The target was the IS66 family insertion sequence element accessory protein TnpB from Alphaproteobacteria, possibly a single domain of it. Its binding site combined a hydrophobic patch, formed by Ile43, Tyr58, Phe93 and Phe97 and bordered by Asp94, with an exposed strand running from Leu64 to Arg70.

Target sequence: MIGSSHKVRVMVATRPIDFRTGHNSLAAMVQNELRKDPFTGTIFVFRARKADRMKLLYWDGTGLVMVYKRLEAHNFIWPAVKDGLMTMNAAQFDALFAGLDWRRLRPLQVAAPQGAE

The starting design, a minibinder of 94 residues, laid its third helix across the patch and paired its first strand with the target's strand. All structures and changes in binding were computed by a model assessing predicted interfaces, and none was measured.

Starting sequence: SEEEELRERLFSILRRQAERRELPSDEELELLKRYSEDNPQAQILYIVARSFRRARRSGSGKRGPRVTFEYERKDGGKLPLRTKVELPVDVSRQ

Each step introduced one or two swaps into the parent sequence, the best binder found up to that point.

## Step 1: Glu37Ala and Glu72Leu

With Glu37Ala in the second helix and Glu72Leu in the first strand, predicted binding was essentially unchanged. Both positions kept their backbone hydrogen bonds, to the target's Val8 and Leu64 respectively, and leucine rested against the target's His23 as glutamate had. Neither acidic group seemed necessary, but the starting design remained the parent sequence.

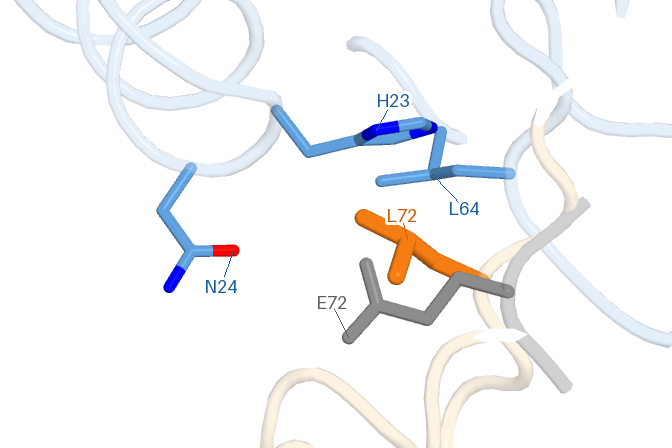
Glu72Leu beside the target's His23, Asn24 and Leu64, with the old side chain gray, the new one orange and target residues blue. Each close-up shows one of several predicted models, with close polar atoms joined by dashes; the text goes by what most predictions agree on, which may be fewer bonds.

## Step 2: Leu87Ile

Leu87Ile, in the second strand, was predicted to be tolerated, without a gain that would carry it forward. Neither isomer made lasting contact with the target, which probably explained the indifference. Elsewhere, the binder's Pro65 moved from the target's Lys69 to the target's Glu72.

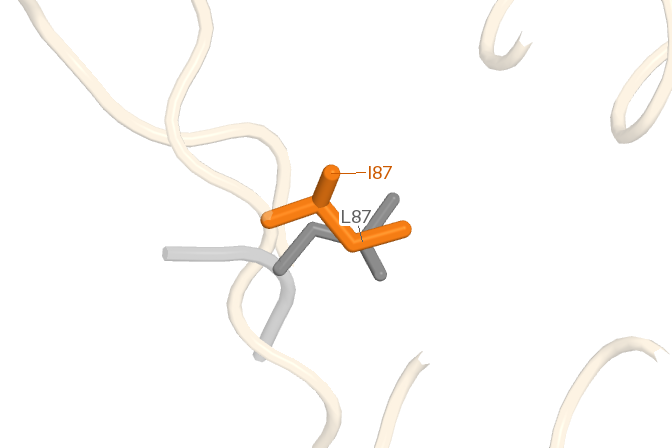
Leu87Ile, with no target residue near enough to be drawn.

## Step 3: Arg54Ile

The modelled interface deteriorated sharply with Arg54Ile, in the third helix. Arginine had formed a salt bridge with the target's Asp94 and lain against Ala98 and Leu100, whereas the variant could not be placed reliably on the target. Isoleucine branches close to the backbone and may have fitted this helical position poorly, so the lost charge was not necessarily the cause.

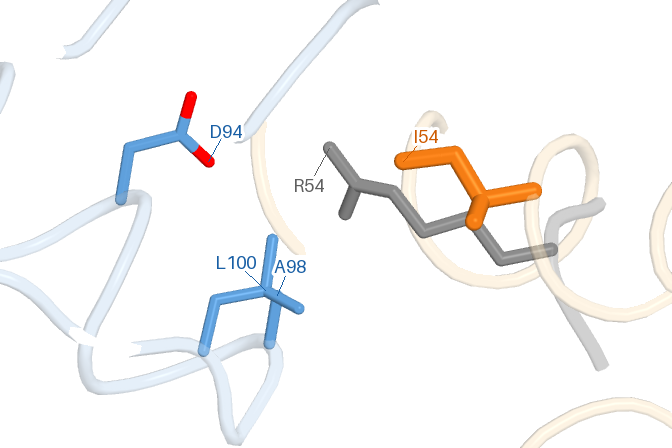
Arg54Ile with the target's Asp94, Ala98 and Leu100.

## Step 4: Arg63Glu and Glu70Pro

Arg63Glu in a loop, together with Glu70Pro in the first strand, made predicted binding far weaker, and no dependable complex emerged. Arg63 had only grazed the target's Glu72, but Glu70 had made backbone hydrogen bonds with the target's Met66 and His23. Proline lacks the amide hydrogen used in strand pairing and was a plausible cause, although repulsion from the new glutamate could not be excluded.

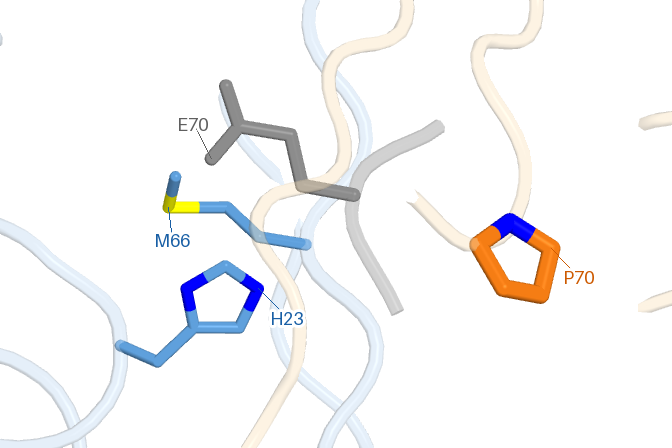
Glu70Pro laid onto the earlier design's pose, with the target's His23 and Met66.

## Step 5: Ile47Leu

Ile47Leu, in the third helix, improved predicted binding and was taken into the parent sequence. Like isoleucine, leucine sat against the target's Phe93, Asp94 and Phe97. The binder's Gln43 now also reached Phe93, while its Arg54 gave up the salt bridge to Asp94 and its Arg66 approached the similarly charged Arg70 of the target. Leucine suits helices well, and its shape may have seated this one better on the aromatic rings.

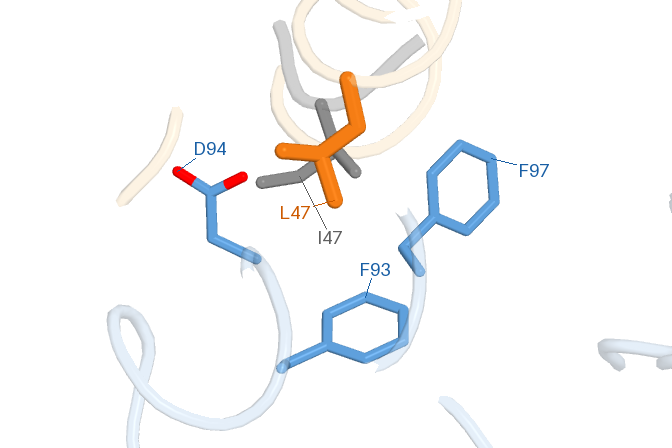
Ile47Leu with the target's Phe93, Asp94 and Phe97.

## Step 6: Ser36Ala

Ser36Ala, in the second helix, was predicted to be highly damaging. Serine had only brushed the target's Val8, yet without it the binder's Glu37 lost its backbone bond to Val8, Pro40 left the target's Gly41, and Arg7 left the target's Thr62. New contacts from the binder's Gln41 did not appear to compensate. The serine hydroxyl may have held the turn towards the third helix in shape.

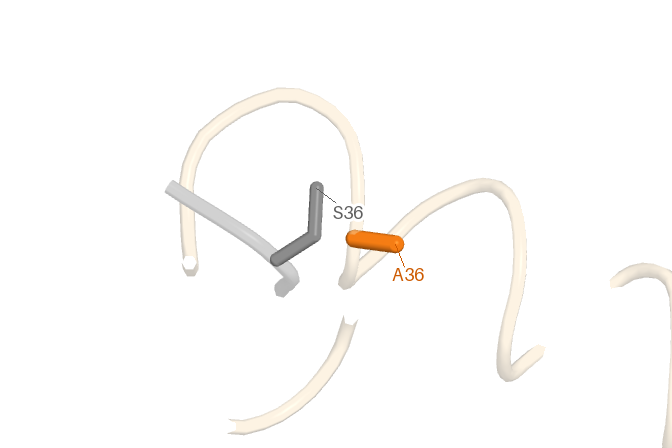
Ser36Ala, with no target residue within drawing range.

## Step 7: Arg66Gln and Glu70Ile

Two first-strand swaps, Arg66Gln and Glu70Ile, left predicted binding about level and were not retained. Glutamine removed the like-charge approach to the target's Arg70, but also lost the backbone bond to it. Isoleucine preserved pairing with the target's Met66, while the binder's Tyr71 lost contact with the target's Asp60. Gains and losses may have cancelled.

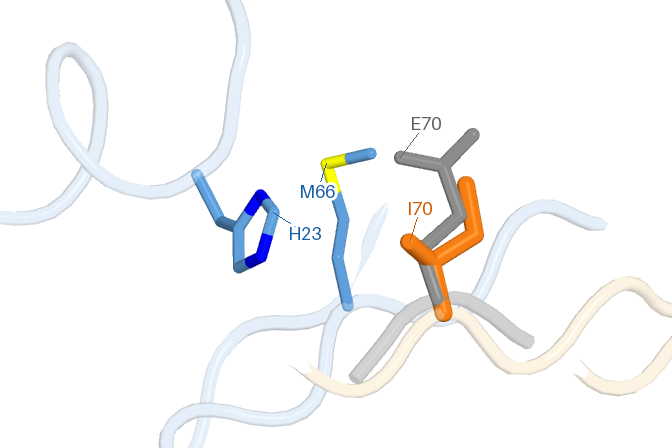
Glu70Ile with the target's His23 and Met66.

## Step 8: Val67Arg and Glu72Asp

The variant with Val67Arg and Glu72Asp, both in the first strand, was predicted to bind much more weakly. Arginine placed a positive charge against the target's Lys69, where valine had offered a nonpolar surface. The binder shifted, Asp72 paired with the target's Met66 instead of Leu64, and the backbone bonds to the target's Tyr68 and Arg70 disappeared. The strand had apparently slipped out of register, an effect to which either swap could have contributed.

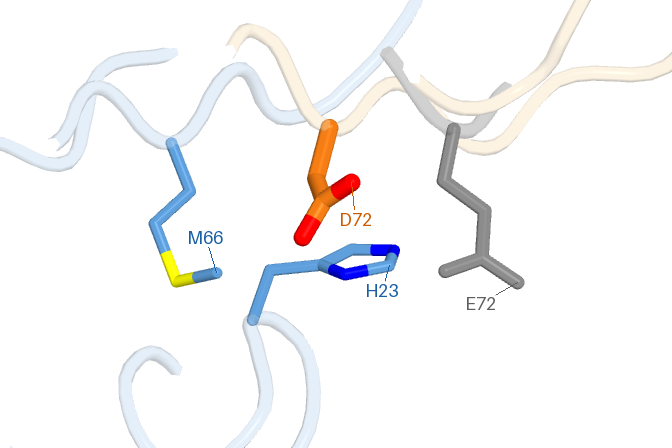
Glu72Asp with the target's His23 and Met66, the old binder laid onto the new pose.

## Step 9: Ser36Val

Ser36Val greatly reduced predicted binding. Serine's marginal contact with the target's Val8 gave way to a complex too uncertain to interpret. Since both alanine and valine had been costly, the position seemed to need serine's polar hydroxyl, perhaps for the binder's own structure.

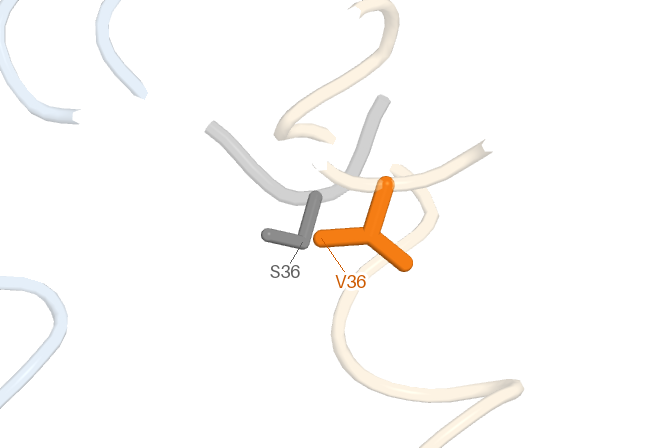
Ser36Val, shown without target residues because none lay close enough.

## Step 10: Glu37Val and Arg66His

When Glu37Val was combined with Arg66His, the modelled interface deteriorated markedly. Histidine kept the backbone bond to the target's Arg70 and added another hydrogen bond and packing there. Val37, however, lost the bond to the target's Val8, and the binder's Pro40 left the target's Gly41 and Tyr58. The damage thus seemed centred on the helices, although neither swap was tested alone.

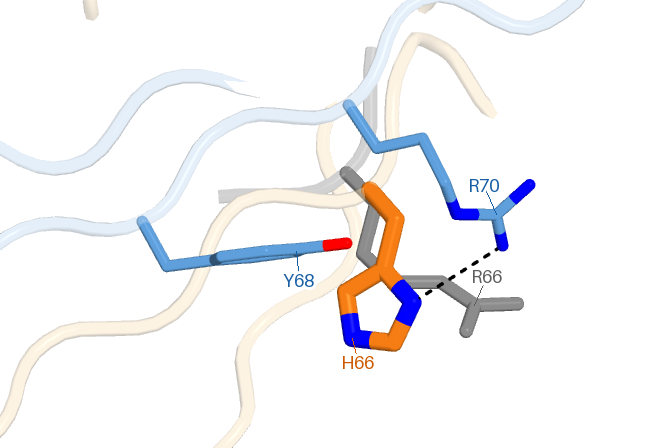
Arg66His with the target's Tyr68 and Arg70.

## Step 11: Arg54His and Glu70Tyr

Arg54His with Glu70Tyr made no appreciable difference to predicted binding, so the parent sequence stood. Arg54 by now only skimmed the target's Ala98, and histidine made no persistent contact. Tyr70 lost the contacts with the target's His23 but still paired with and leaned on Met66. Position 54 therefore did not appear to require arginine, and position 70 accepted a large side chain with strand pairing intact.

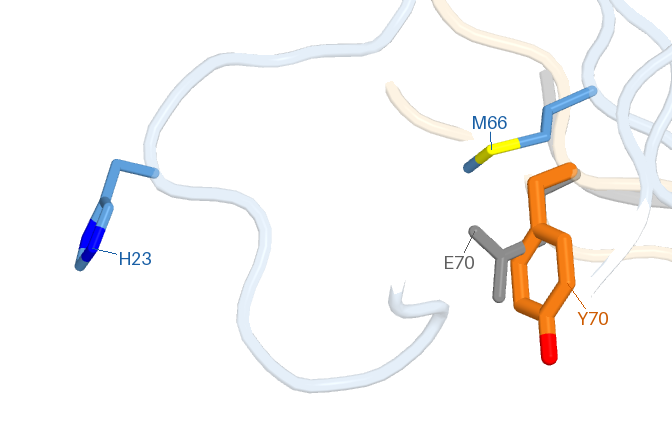
Glu70Tyr with the target's His23 and Met66.

## Step 12: Arg66Tyr

Predicted binding was far weaker after the single swap Arg66Tyr. Tyrosine packed against the target's Tyr68 and made its backbone bond there instead of at Arg70. The binder moved, losing its contacts with the target's Val8, Gly41 and Thr62. The ring may have favored a local arrangement that was incompatible with the rest of the interface.

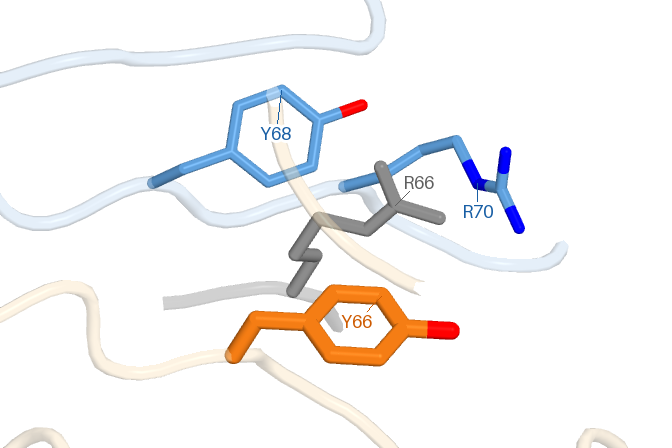
Arg66Tyr with the target's Tyr68 and Arg70, the old binder laid onto the new pose.

## Step 13: Leu47Lys and Glu72Asp

Leu47Lys and Glu72Asp together were predicted to be severely damaging. Lysine gained a salt bridge to the target's Asp94 but abandoned Phe93 and Phe97, and the binder shifted. Asp72 stayed paired with the target's Leu64 but no longer touched His23. A salt bridge was probably a poor exchange for covering two aromatic rings, though Glu72Asp had now appeared in two displaced variants and may have contributed.

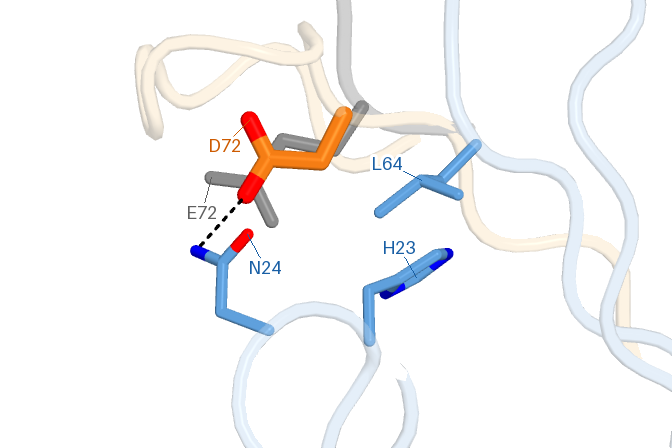
Glu72Asp with the target's His23, Asn24 and Leu64.

## Step 14: Glu37Ala and Arg66Tyr

Pairing Glu37Ala with Arg66Tyr gave a design predicted to bind far more weakly. Ala37 lost the bond to the target's Val8, and Tyr66 lost the bond to the target's Arg70, making only glancing contact with the strand. Alanine had been tolerated in step 1, whereas tyrosine alone had been damaging, so tyrosine was the likelier cause.

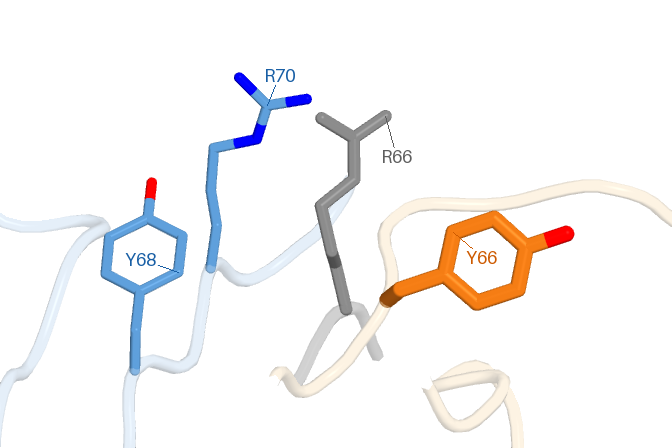
Arg66Tyr with the target's Tyr68 and Arg70.

## Step 15: Arg50Leu and Val67Ser

Arg50Leu in the third helix, accompanied by Val67Ser, reduced predicted binding. Leucine could not replace arginine's salt bridge with the target's Asp94 and made no stable contact. Serine still touched the target's Lys69, but offers less nonpolar surface than valine and favors strands less. Either change could have accounted for the decline.

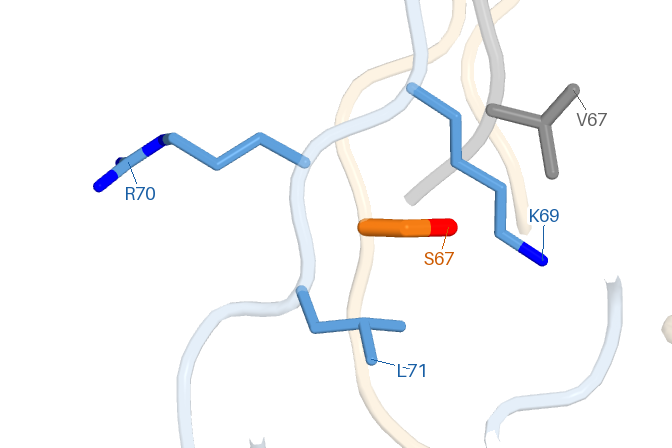
Val67Ser with the target's Lys69, Arg70 and Leu71, the old binder laid onto the new pose.

## Step 16: Ile44Phe

Ile44Phe, in the third helix, caused a steep fall in predicted binding and left the binder's placement uncertain. Isoleucine had nestled among the target's Ile43, Leu56, Tyr58 and Phe93. A rigid phenyl ring was probably too large for this pocket, despite being hydrophobic.

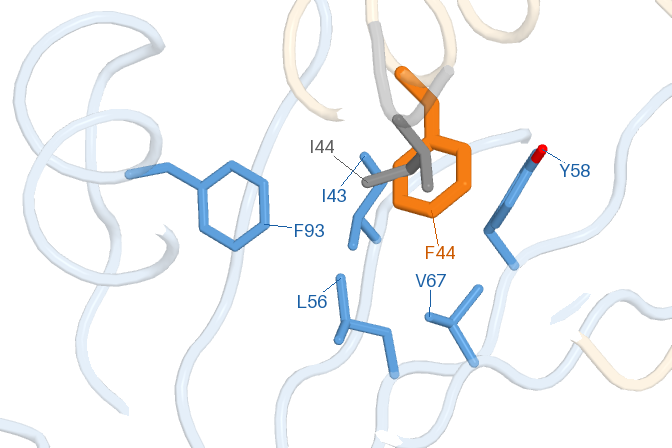
Ile44Phe with the target's Ile43, Leu56, Tyr58, Val67 and Phe93.

## Step 17: Pro88Asp and Val91Asn

With Pro88Asp and Val91Asn in the binder's C-terminal loop, predicted binding was stronger, and both swaps entered the parent sequence. Neither position contacted the target consistently before or after. Elsewhere, the binder's Gln41 gained a hydrogen bond to the target's Asp60 and its Ser51 one to the backbone of the target's Glu117, while its Glu72 stopped packing against the target's His23. The benefit was presumably indirect and could not be assigned to either swap.

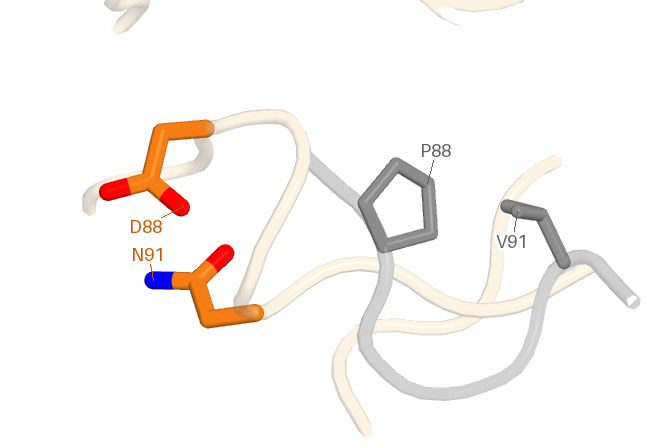
Pro88Asp and Val91Asn, the old binder laid onto the new pose, with no target residue close enough to draw.

## Step 18: Val48Asp and Glu70Lys

Val48Asp in the third helix, combined with Glu70Lys, reduced predicted binding drastically. Aspartate put a charge against the target's Phe97, where valine had supplied a hydrophobic partner. Lysine kept the backbone bond to the target's Met66 but lost the packing, and both hydrogen bonds gained in step 17 vanished. As position 70 had accepted other side chains, the cost of shielding aspartate from water was the more likely explanation, though it was not isolated.

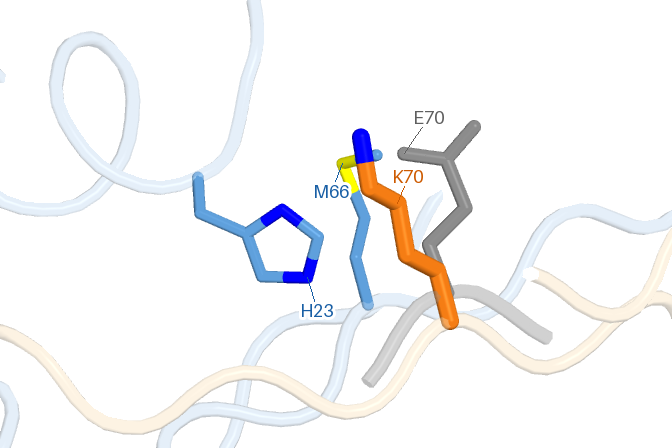
Glu70Lys with the target's His23 and Met66.

## Step 19: Thr83Asp

The modelled interface deteriorated severely with Thr83Asp, in the second strand. Neither residue held a contact with the target, yet the binder shifted and its Glu37 lost both a salt bridge to the target's Lys7 and the bond to Val8. Direct contacts did not explain the result; aspartate, which favors strands much less than threonine, may have disturbed the binder's fold.

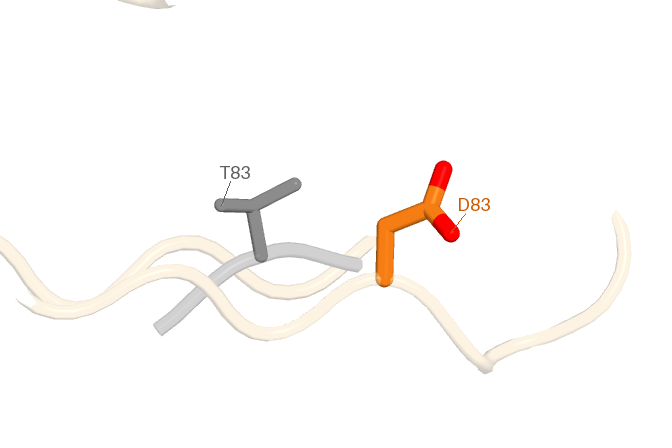
Thr83Asp, the old binder laid onto the new pose, with no target residue near enough to show.

## The final design

The best design came from step 17 and carried Ile47Leu, Pro88Asp and Val91Asn. It was predicted to bind far more tightly than the starting design, with a confidently modelled interface.

Final sequence: SEEEELRERLFSILRRQAERRELPSDEELELLKRYSEDNPQAQILYLVARSFRRARRSGSGKRGPRVTFEYERKDGGKLPLRTKVELDVDNSRQ

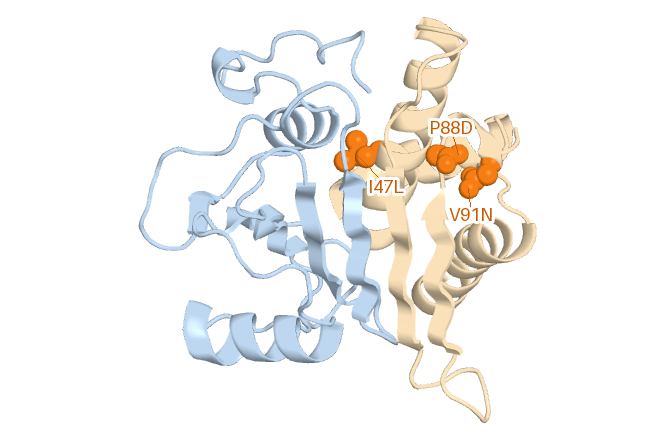
The final complex, with the target pale blue, the binder pale orange and the side chains that differ from the start as orange spheres.

## What the target asked of a binder

The predictions favored aliphatic side chains on the binder's third helix: isoleucine at 44 in the pocket beside the target's Tyr58, leucine at 47 across Phe93 and Phe97, and valine at 48 against Phe97. A ring at 44 was disfavored, as were variants with charges at 47 or 48. Polar contacts lay around this core, with the binder's Gln41 meeting the target's Tyr58 and Asp60, Arg50 meeting Asp94, and Ser51 meeting Lys69.

They also favored keeping binder residues 66 to 72 in register with the target's strand, with valine at 67 against the target's Lys69. Position 70 accepted glutamate, isoleucine or tyrosine, and position 72 glutamate or leucine. Tyrosine at 66 was best avoided, as were, on the evidence of paired swaps only, proline at 70, arginine at 67 and aspartate at 72.

Finally, the predictions favored care with residues that made little contact: keeping Ser36 and Thr83, avoiding isoleucine at 54, and retaining Asp88 and Asn91 together in the binder's C-terminal loop.